# Fitting a minibinder to the C-terminal domain of Spo0A

A tryptophan on a helix of the target was the landmark of this site, which also held leucines, several acidic residues and a loop carrying a methionine and an asparagine. The target was the C-terminal domain of the sporulation initiation factor Spo0A from Ruminococcus, and the binder was a helical protein of 79 residues. Every structure and binding effect described here was computed rather than measured.

Target sequence: MKQKIEVEIVKTLLNLGIAPNTKGYRYLRDSIFICVTSEEKNLSFNKDIYVRIAKEYNTSEASIERAVRHAIKTGWHRHNDDLAELIFMNTLQSTNDVPTNSVFIYTVAEWTRVNMKEKEENGSSD

Starting binder: PAALIEMGLRHIDTPASKRIVRAALEDFFDNPSEENFRRLLKALRENYVLDSPEQRTDFMRFNVRLYRAYQRAMAALAQ

Structure prediction before any mutation:
């Protein structure tokens, strides 16, 4: 189950233009994974996600935020337009706007959770 | 596609908005194309009303299924 979740996250990040093998990509993947797999109440972006990632990579939360911001901003112009519209339809007024770090992470996490549930029920691996 | 069409209308509140979105859904499923898909996305964005986290999640489920239907249709046209 957890391996399938990571695969879905990676596939989505690539389609949203996130360059693989960058610090921002790894931080995004792990941040989204925490969001998807956590059952904890009140999981906060600043207190829970970035703290856990900073500890794992032995770096600062500010460094993580900057790397994530850079990855999203530089990748946004390469995204698959149709997929970006479907994922962000209800969290952005337009996909011409670059999402904030929190909007990106939380929205992709919800898309991932729903995709995993749909694969279980109706989805083939296409 | 009738079940997916009804799913897409679940969180649209007014009859006028439902008619607009239903027409766009039917146009896409009757004649799949990038143009009709993008017209459908515009209709959804302009007419969908979400008042709760539960509605947002259910709308996302519809969007996941719609994307898979789009990918299947485009793959079929490429052959």
């Amino acid at each position: 189950m957890k391996q399938k979740i990571e695969v879905e996250i990676v596939k989505t990040l690539l389609n949203l233009g996130i360059a693989p093998n960058t610090k921002g990509y790894r931080y995004l993947r792990d941040s989204i994974f925490i969001c998807v797999t956590s059952e904890e109440k009140n999981l906060s972006f600043n207190k829970d996600i970035y703290v856990r990632i900073a500890k794992e990579y032995n770096t600062s939360e500010a460094s993580i935020e900057r790397a994530v911001r850079h990855a999203i901003k530089t990748g946004w112009h390469r995204h698959n337009d149709d997929l970006a519209e479907l994922i962000f339809m209800n969290t952005l007024q337009s996909t011409n706007d670059v999402p904030t770090n929190s909007v990106f992470i939380y929205t992709v996490a919800e898309w991932t959770r729903v995709n995993m549930k749909e694969k279980e029920e109706n989805g083939s691996s296409d | 596609p009738a079940a997916l069409i009804e799913m897409g209308l679940r969180h649209i509140d007014t009859p006028a908005s439902k008619r607009i979105v239903r027409a766009a859904l039917e146009d896409f499923f009757d004649n799949p194309s990038e143009e009709n898909f993008r017209r459908l996305l515009k209709a959804l964005r302009e007419n969908y009303v979400l008042d709760s986290p539960e509605q947002r999640t259910d709308f996302m489920r519809f969007n996941v299924r719609l994307y898979r239907a789009y990918q299947r249709a485009m793959a079929a046209l490429a052959q």

The binder faced the target with helix 3, helix 4 and the loop between them. All mutations were in the binder, and each mutant was made from the running best and compared with it.

## Helix 4 and the surface around target Trp111

Met60Tyr replaced a helix 4 methionine that lay against target Glu110, Trp111 and Val114. Predicted affinity fell sharply. The tyrosine kept those partners, reached target Asn90 and hydrogen-bonded to the Ile87 backbone, but binder Leu44, Thr57 and Phe59 lost contacts. The rigid ring probably displaced its neighbors where a flexible chain had fitted.

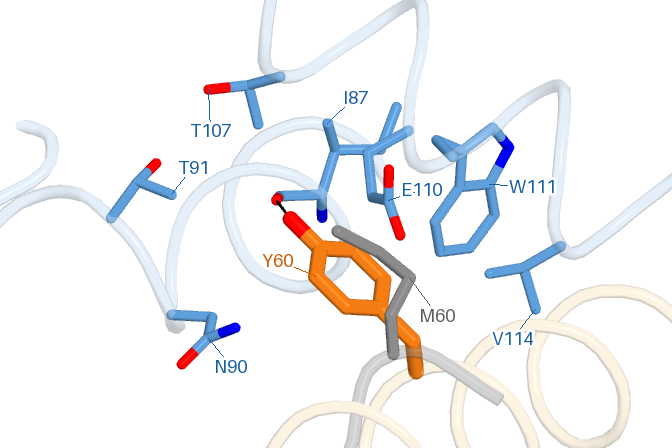
Met60Tyr near target Ile87, Asn90, Glu110, Trp111 and Val114, with the old side chain gray, the new one orange and target residues blue. In every panel, a dashed line is a polar contact in that particular model; the discussion ignores those that don't recur across predictions.

Two turns along the helix, Tyr67Ile changed a residue that rested on target Leu83 and Leu86. The calculation strongly disfavored it. Isoleucine touched both leucines and Trp111 as well, while binder Thr57 lost its hydrogen bond to target Glu110. A short, branched side chain may have covered this hydrophobic patch less fully than a ring.

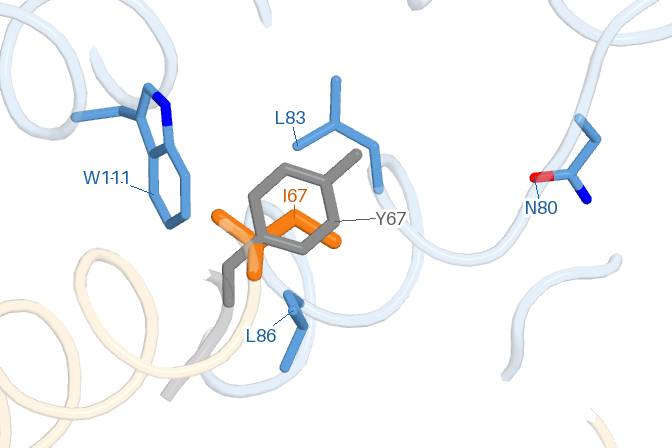
Tyr67Ile beside target Leu83, Leu86 and Trp111.

Tyr67Trp exchanged the same tyrosine, on the same leucines, for a larger aromatic residue. Predicted affinity rose, and this mutant became the running best. The indole spanned target Asp82, Leu83, Leu86 and Trp111. Since isoleucine had also reached Trp111, the likely advantage was the broad, flat surface laid across the whole patch.

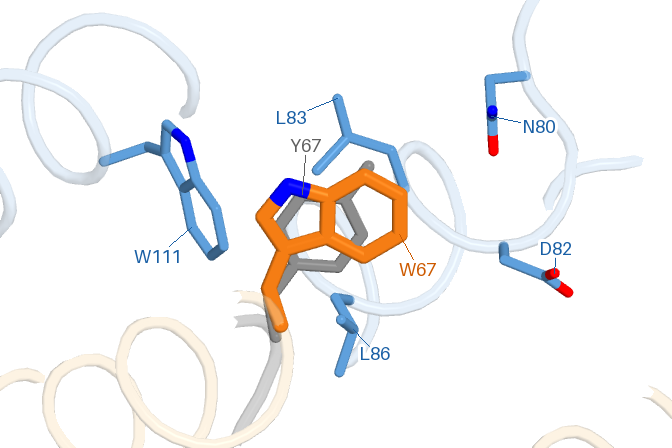
Tyr67Trp beside target Asp82, Leu83, Leu86 and Trp111.

Val64Ser put a small polar residue where valine had touched target Trp111, Val114 and Asn115. Predicted affinity hardly moved, and valine stayed. Serine remained against Trp111 and hydrogen-bonded to Asn115, perhaps offsetting the loss of Val114 packing and of binder Tyr48's contacts with the target loop.

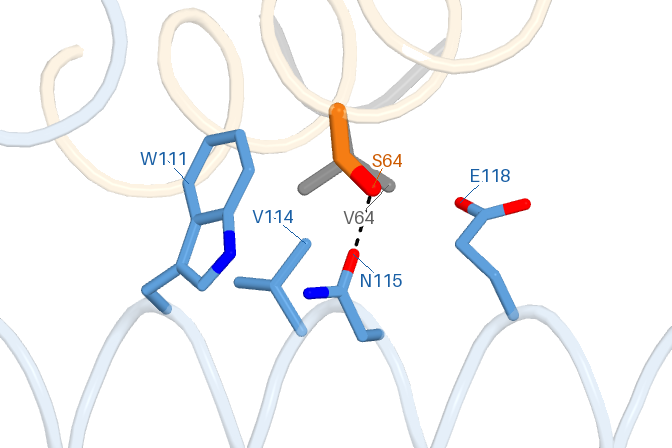
Val64Ser with target Trp111, Val114 and Asn115.

## Target Asp82, the Met89 loop and their surroundings

The next mutant combined Leu41Lys in helix 3 with Met60His and Tyr70Lys in helix 4. Leu41 had touched target Glu85, Leu86 and Met89, Met60 had covered the Trp111 patch, and Tyr70 had hydrogen-bonded to target Asp82. The set was computed to be highly unfavorable. Both lysines formed salt bridges with Asp82, and Lys41 also paired with Glu85, but position 41 left Leu86 and Met89. His60 bonded to target Asn90 and left Trp111. The new polar contacts apparently could not repay the lost hydrophobic packing, although no mutation could be blamed alone.

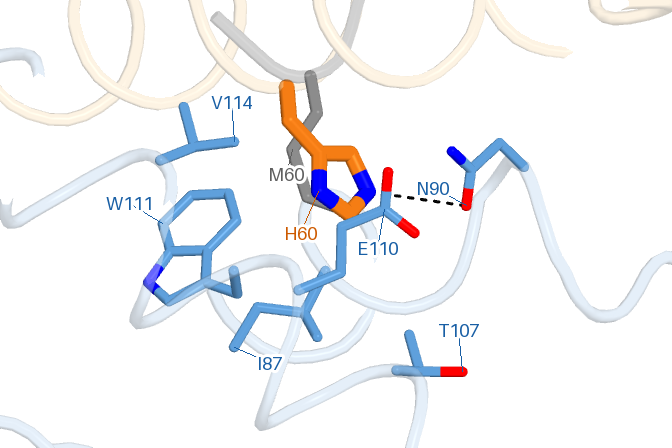
Met60His near target Asn90, Glu110, Trp111 and Val114.

In the binder's loop, Tyr48Lys replaced a ring that lay on target Met89 and Asn90 and hydrogen-bonded to the Met89 backbone. The mutation was predicted to stabilize the complex and joined Trp67 in the running best. Lysine kept only the packing against Met89, so the contacts did not explain the gain. Its positive charge may have suited the generally acidic site.

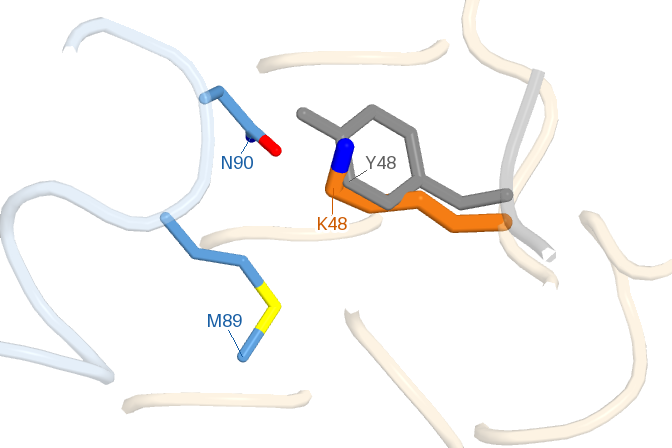
Tyr48Lys beside target Met89 and Asn90.

Leu44Lys, Phe59Leu and Arg68Met came together. Leu44 in helix 3 and Phe59 in helix 4 had both met target Met89, while Arg68 had hydrogen-bonded to target Asn115. Predicted affinity dropped steeply. Leu59 still reached Met89, but Lys44 only grazed target Leu86, and Met68 lay along Asn115, Glu118 and Lys119 without hydrogen bonds. Thinner hydrophobic cover around Met89 was one plausible cause.

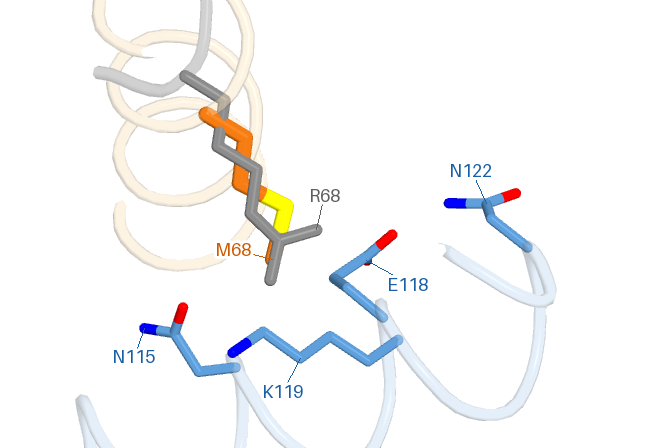
Arg68Met with target Asn115, Glu118 and Lys119.

Another mutant carried Asp13Gly, Glu34Gln and Leu50Val. Asp13 sat in a loop with no lasting target contact, Glu34 in helix 3 lay near the like-charged target Asp82, and loop residue Leu50 touched target Asn90. The calculation favored the set, and all three entered the running best. Gln34 hydrogen-bonded to Asp82, Gly13 stayed clear of the target, and Val50 remained on Asn90, which gained contacts from binder Lys48 and Arg56. Turning repulsion into a hydrogen bond was a likely contribution, though it was not tested separately.

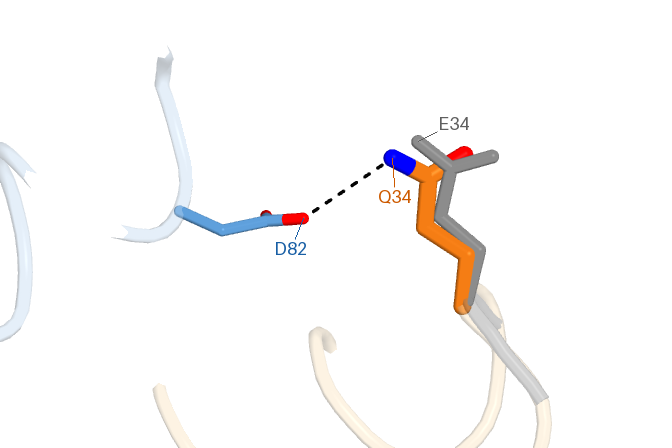
Glu34Gln beside target Asp82.

Arg38Lys, Lys48Met and Val50Ser altered helix 3 and the loop. Arg38 had formed salt bridges with target Asp81 and Asp82, Lys48 had touched Met89 and hydrogen-bonded to Asn90, and Val50 had rested on Asn90. The combination was computed to be unfavorable. Lys38 reached only Asp82, Met48 packed without the hydrogen bond, and Ser50 scarcely met Asn90. These small losses may have added up.

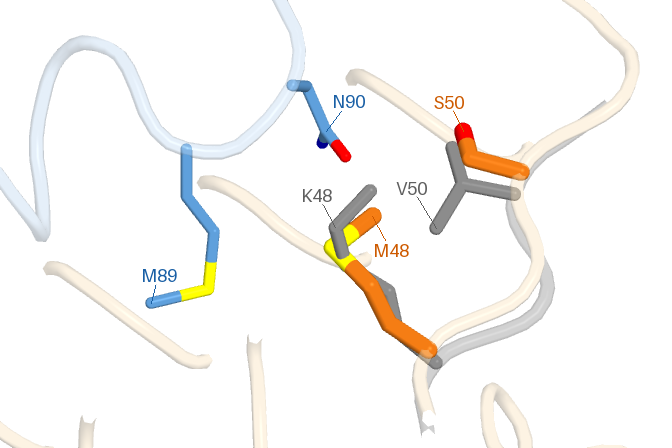
Lys48Met and Val50Ser near target Met89 and Asn90.

Phe37Met replaced a helix 3 ring that lay against target Asp82 and Leu86. Predicted affinity was essentially unchanged, and phenylalanine was retained. Methionine touched only Leu86, and binder Gln34 lost its hydrogen bond to Asp82. Hydrophobic contact with Leu86 seemed to be the main job of this position.

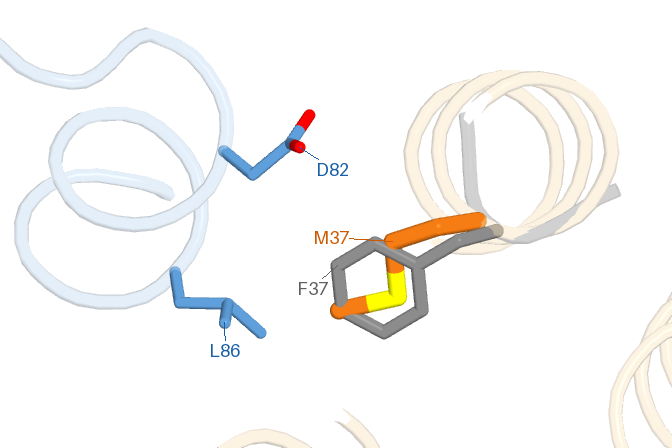
Phe37Met with target Asp82 and Leu86.

## Helix 4, target Asn115 and the wider binder

Lys48Ala, Met60Asp and Arg68Gly shortened side chains that had engaged, respectively, the target's Met89 loop, Trp111 patch and Asn115. The mutant was predicted to destabilize the complex greatly. Ala48 and Gly68 made no lasting contact, and Asp60 kept Val114 but left Trp111 and brought a negative charge close to target Glu110. That repulsion and the lost packing probably both contributed.

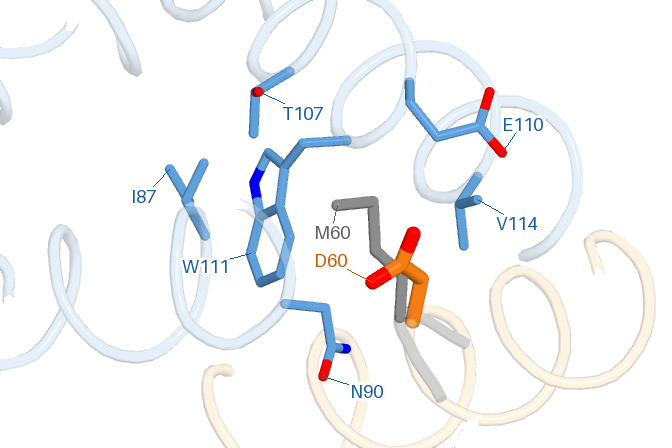
Met60Asp near target Glu110, Trp111 and Val114.

Val64His enlarged the residue resting on target Trp111, Val114 and Asn115. The calculation was indifferent, so valine remained. Histidine added packing on target Glu118 and a hydrogen bond to Asn115, while binder Arg68 lost its own bonding to Asn115. One polar partner appeared simply to have replaced another.

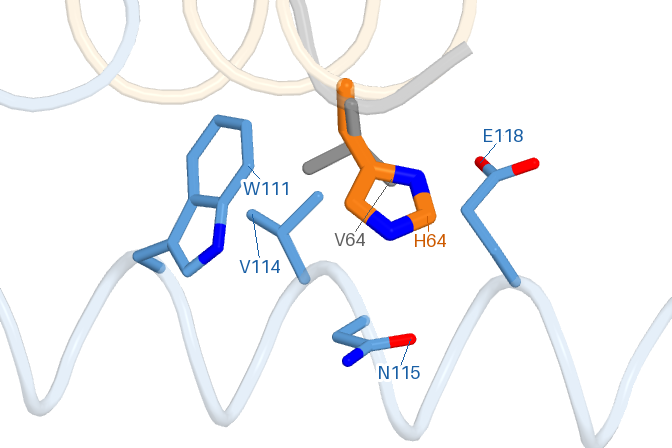
Val64His with target Trp111, Val114, Asn115 and Glu118.

Ala16Glu added a charge in helix 2, where alanine had no persistent contact with the target. Predicted affinity stayed about level, and the mutation was not kept. Glutamate found no partner either, presumably because it lay too far from the interface.

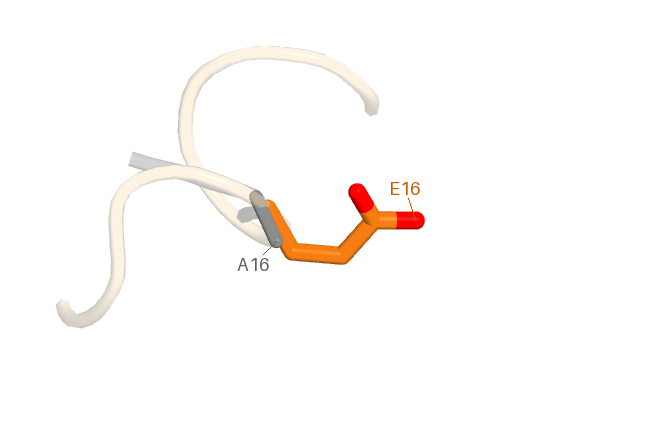
Ala16Glu, with no target residue close enough to be drawn.

Lys48Pro, Trp67Tyr and Arg68Lys were tried together. Lys48 had held target Met89 and Asn90, Trp67 had stretched from Asp82 across the leucines to Trp111, and Arg68 had bonded to Asn115. The calculation heavily disfavored this mutant. Pro48 lost hold of the target, Tyr67 no longer reached Asp82, and Lys68 only brushed Asn115, Glu118 and Lys119. Undoing the earlier gain at position 67 probably explained part of the fall, and proline may have distorted the loop.

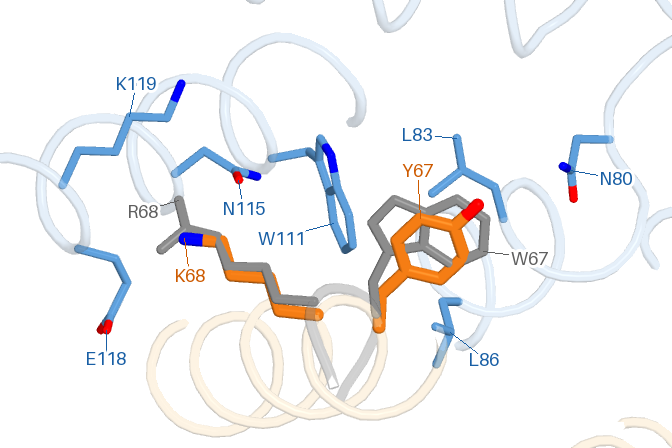
Trp67Tyr and Arg68Lys near target Leu83, Leu86, Trp111 and Asn115.

Arg45Ile, Val64Trp and Arg68Asp involved both interface helices. Arg45 had paired with target Glu85, lain on Met89 and hydrogen-bonded to the backbone of Leu92 and Gln93. Val64 had touched the Trp111 patch, and Arg68 had bonded to Asn115. Predicted affinity fell. Ile45 kept only Met89 and Asp68 made no lasting contact, although Trp64 spread to target Glu118 and Lys119 and bonded to Asn115. Losing the polar network of Arg45 was a plausible cost, as was adding an acid near an acidic surface.

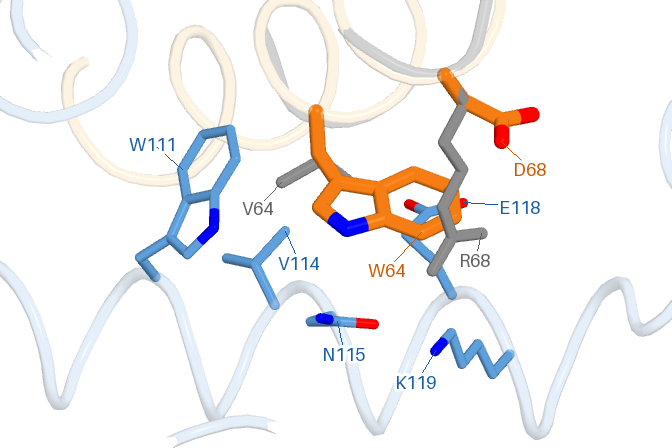
Val64Trp and Arg68Asp near target Trp111, Val114, Asn115, Glu118 and Lys119.

Arg68Gly, on its own, removed a side chain that hydrogen-bonded to target Asn115 and lay near the like-charged Lys119. It was computed to be roughly neutral and was not adopted. Glycine made no lasting contact, so relief from repulsion may have balanced the lost bonds. This suggested that the earlier mutant containing Arg68Gly had suffered mainly from Lys48Ala, Met60Asp or both.

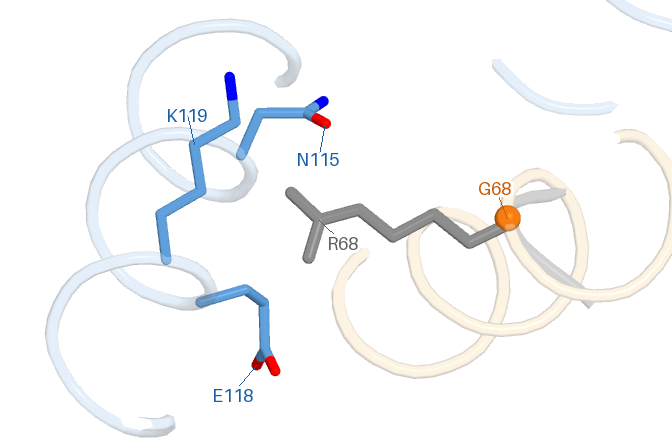
Arg68Gly with target Asn115, Glu118 and Lys119.

## The interface as a whole

The best design carried Asp13Gly, Glu34Gln, Tyr48Lys, Leu50Val and Tyr67Trp. The calculation favored it by a wide margin over the start, and its interface was predicted with confidence.

Final binder: PAALIEMGLRHIGTPASKRIVRAALEDFFDNPSQENFRRLLKALRENKVVDSPEQRTDFMRFNVRLWRAYQRAMAALAQ

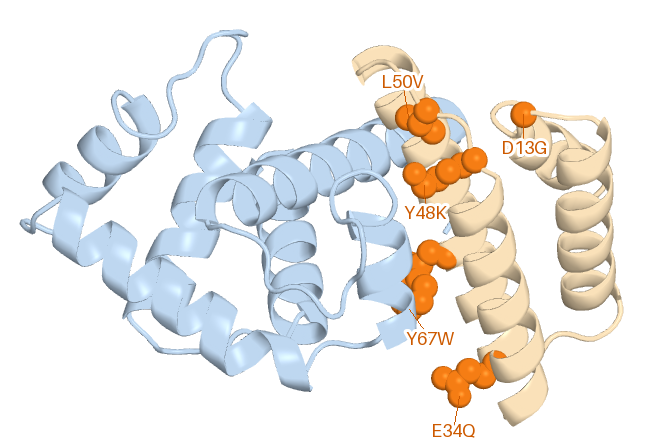
The whole final complex, with the target pale blue, the binder pale orange and side chains that differ from the start as orange spheres.

The predictions favored a hydrophobic center, with tryptophan at binder position 67 across target Leu83, Leu86 and Trp111, and flexible methionine at 60 against Trp111 and Val114. Single mutations supported both choices. Combined mutants suggested, less directly, keeping binder Leu41, Leu44 and Phe59 around target Leu86 and Met89.

Around that center, the favored side chains complemented the target's acids and polar loop. Lysine was preferred to tyrosine at binder position 48. Evidence from combinations pointed to neutral glutamine at 34 beside target Asp82, and to arginines at 38 and 45 for Asp81, Asp82 and Glu85. Binder positions 37, 64 and 68 touched the target but tolerated the single mutations tried there.

The predictions argued against isoleucine at 67 and tyrosine at 60 and, more tentatively, against placing acids beside the target's acids or trading hydrophobic packing for salt bridges.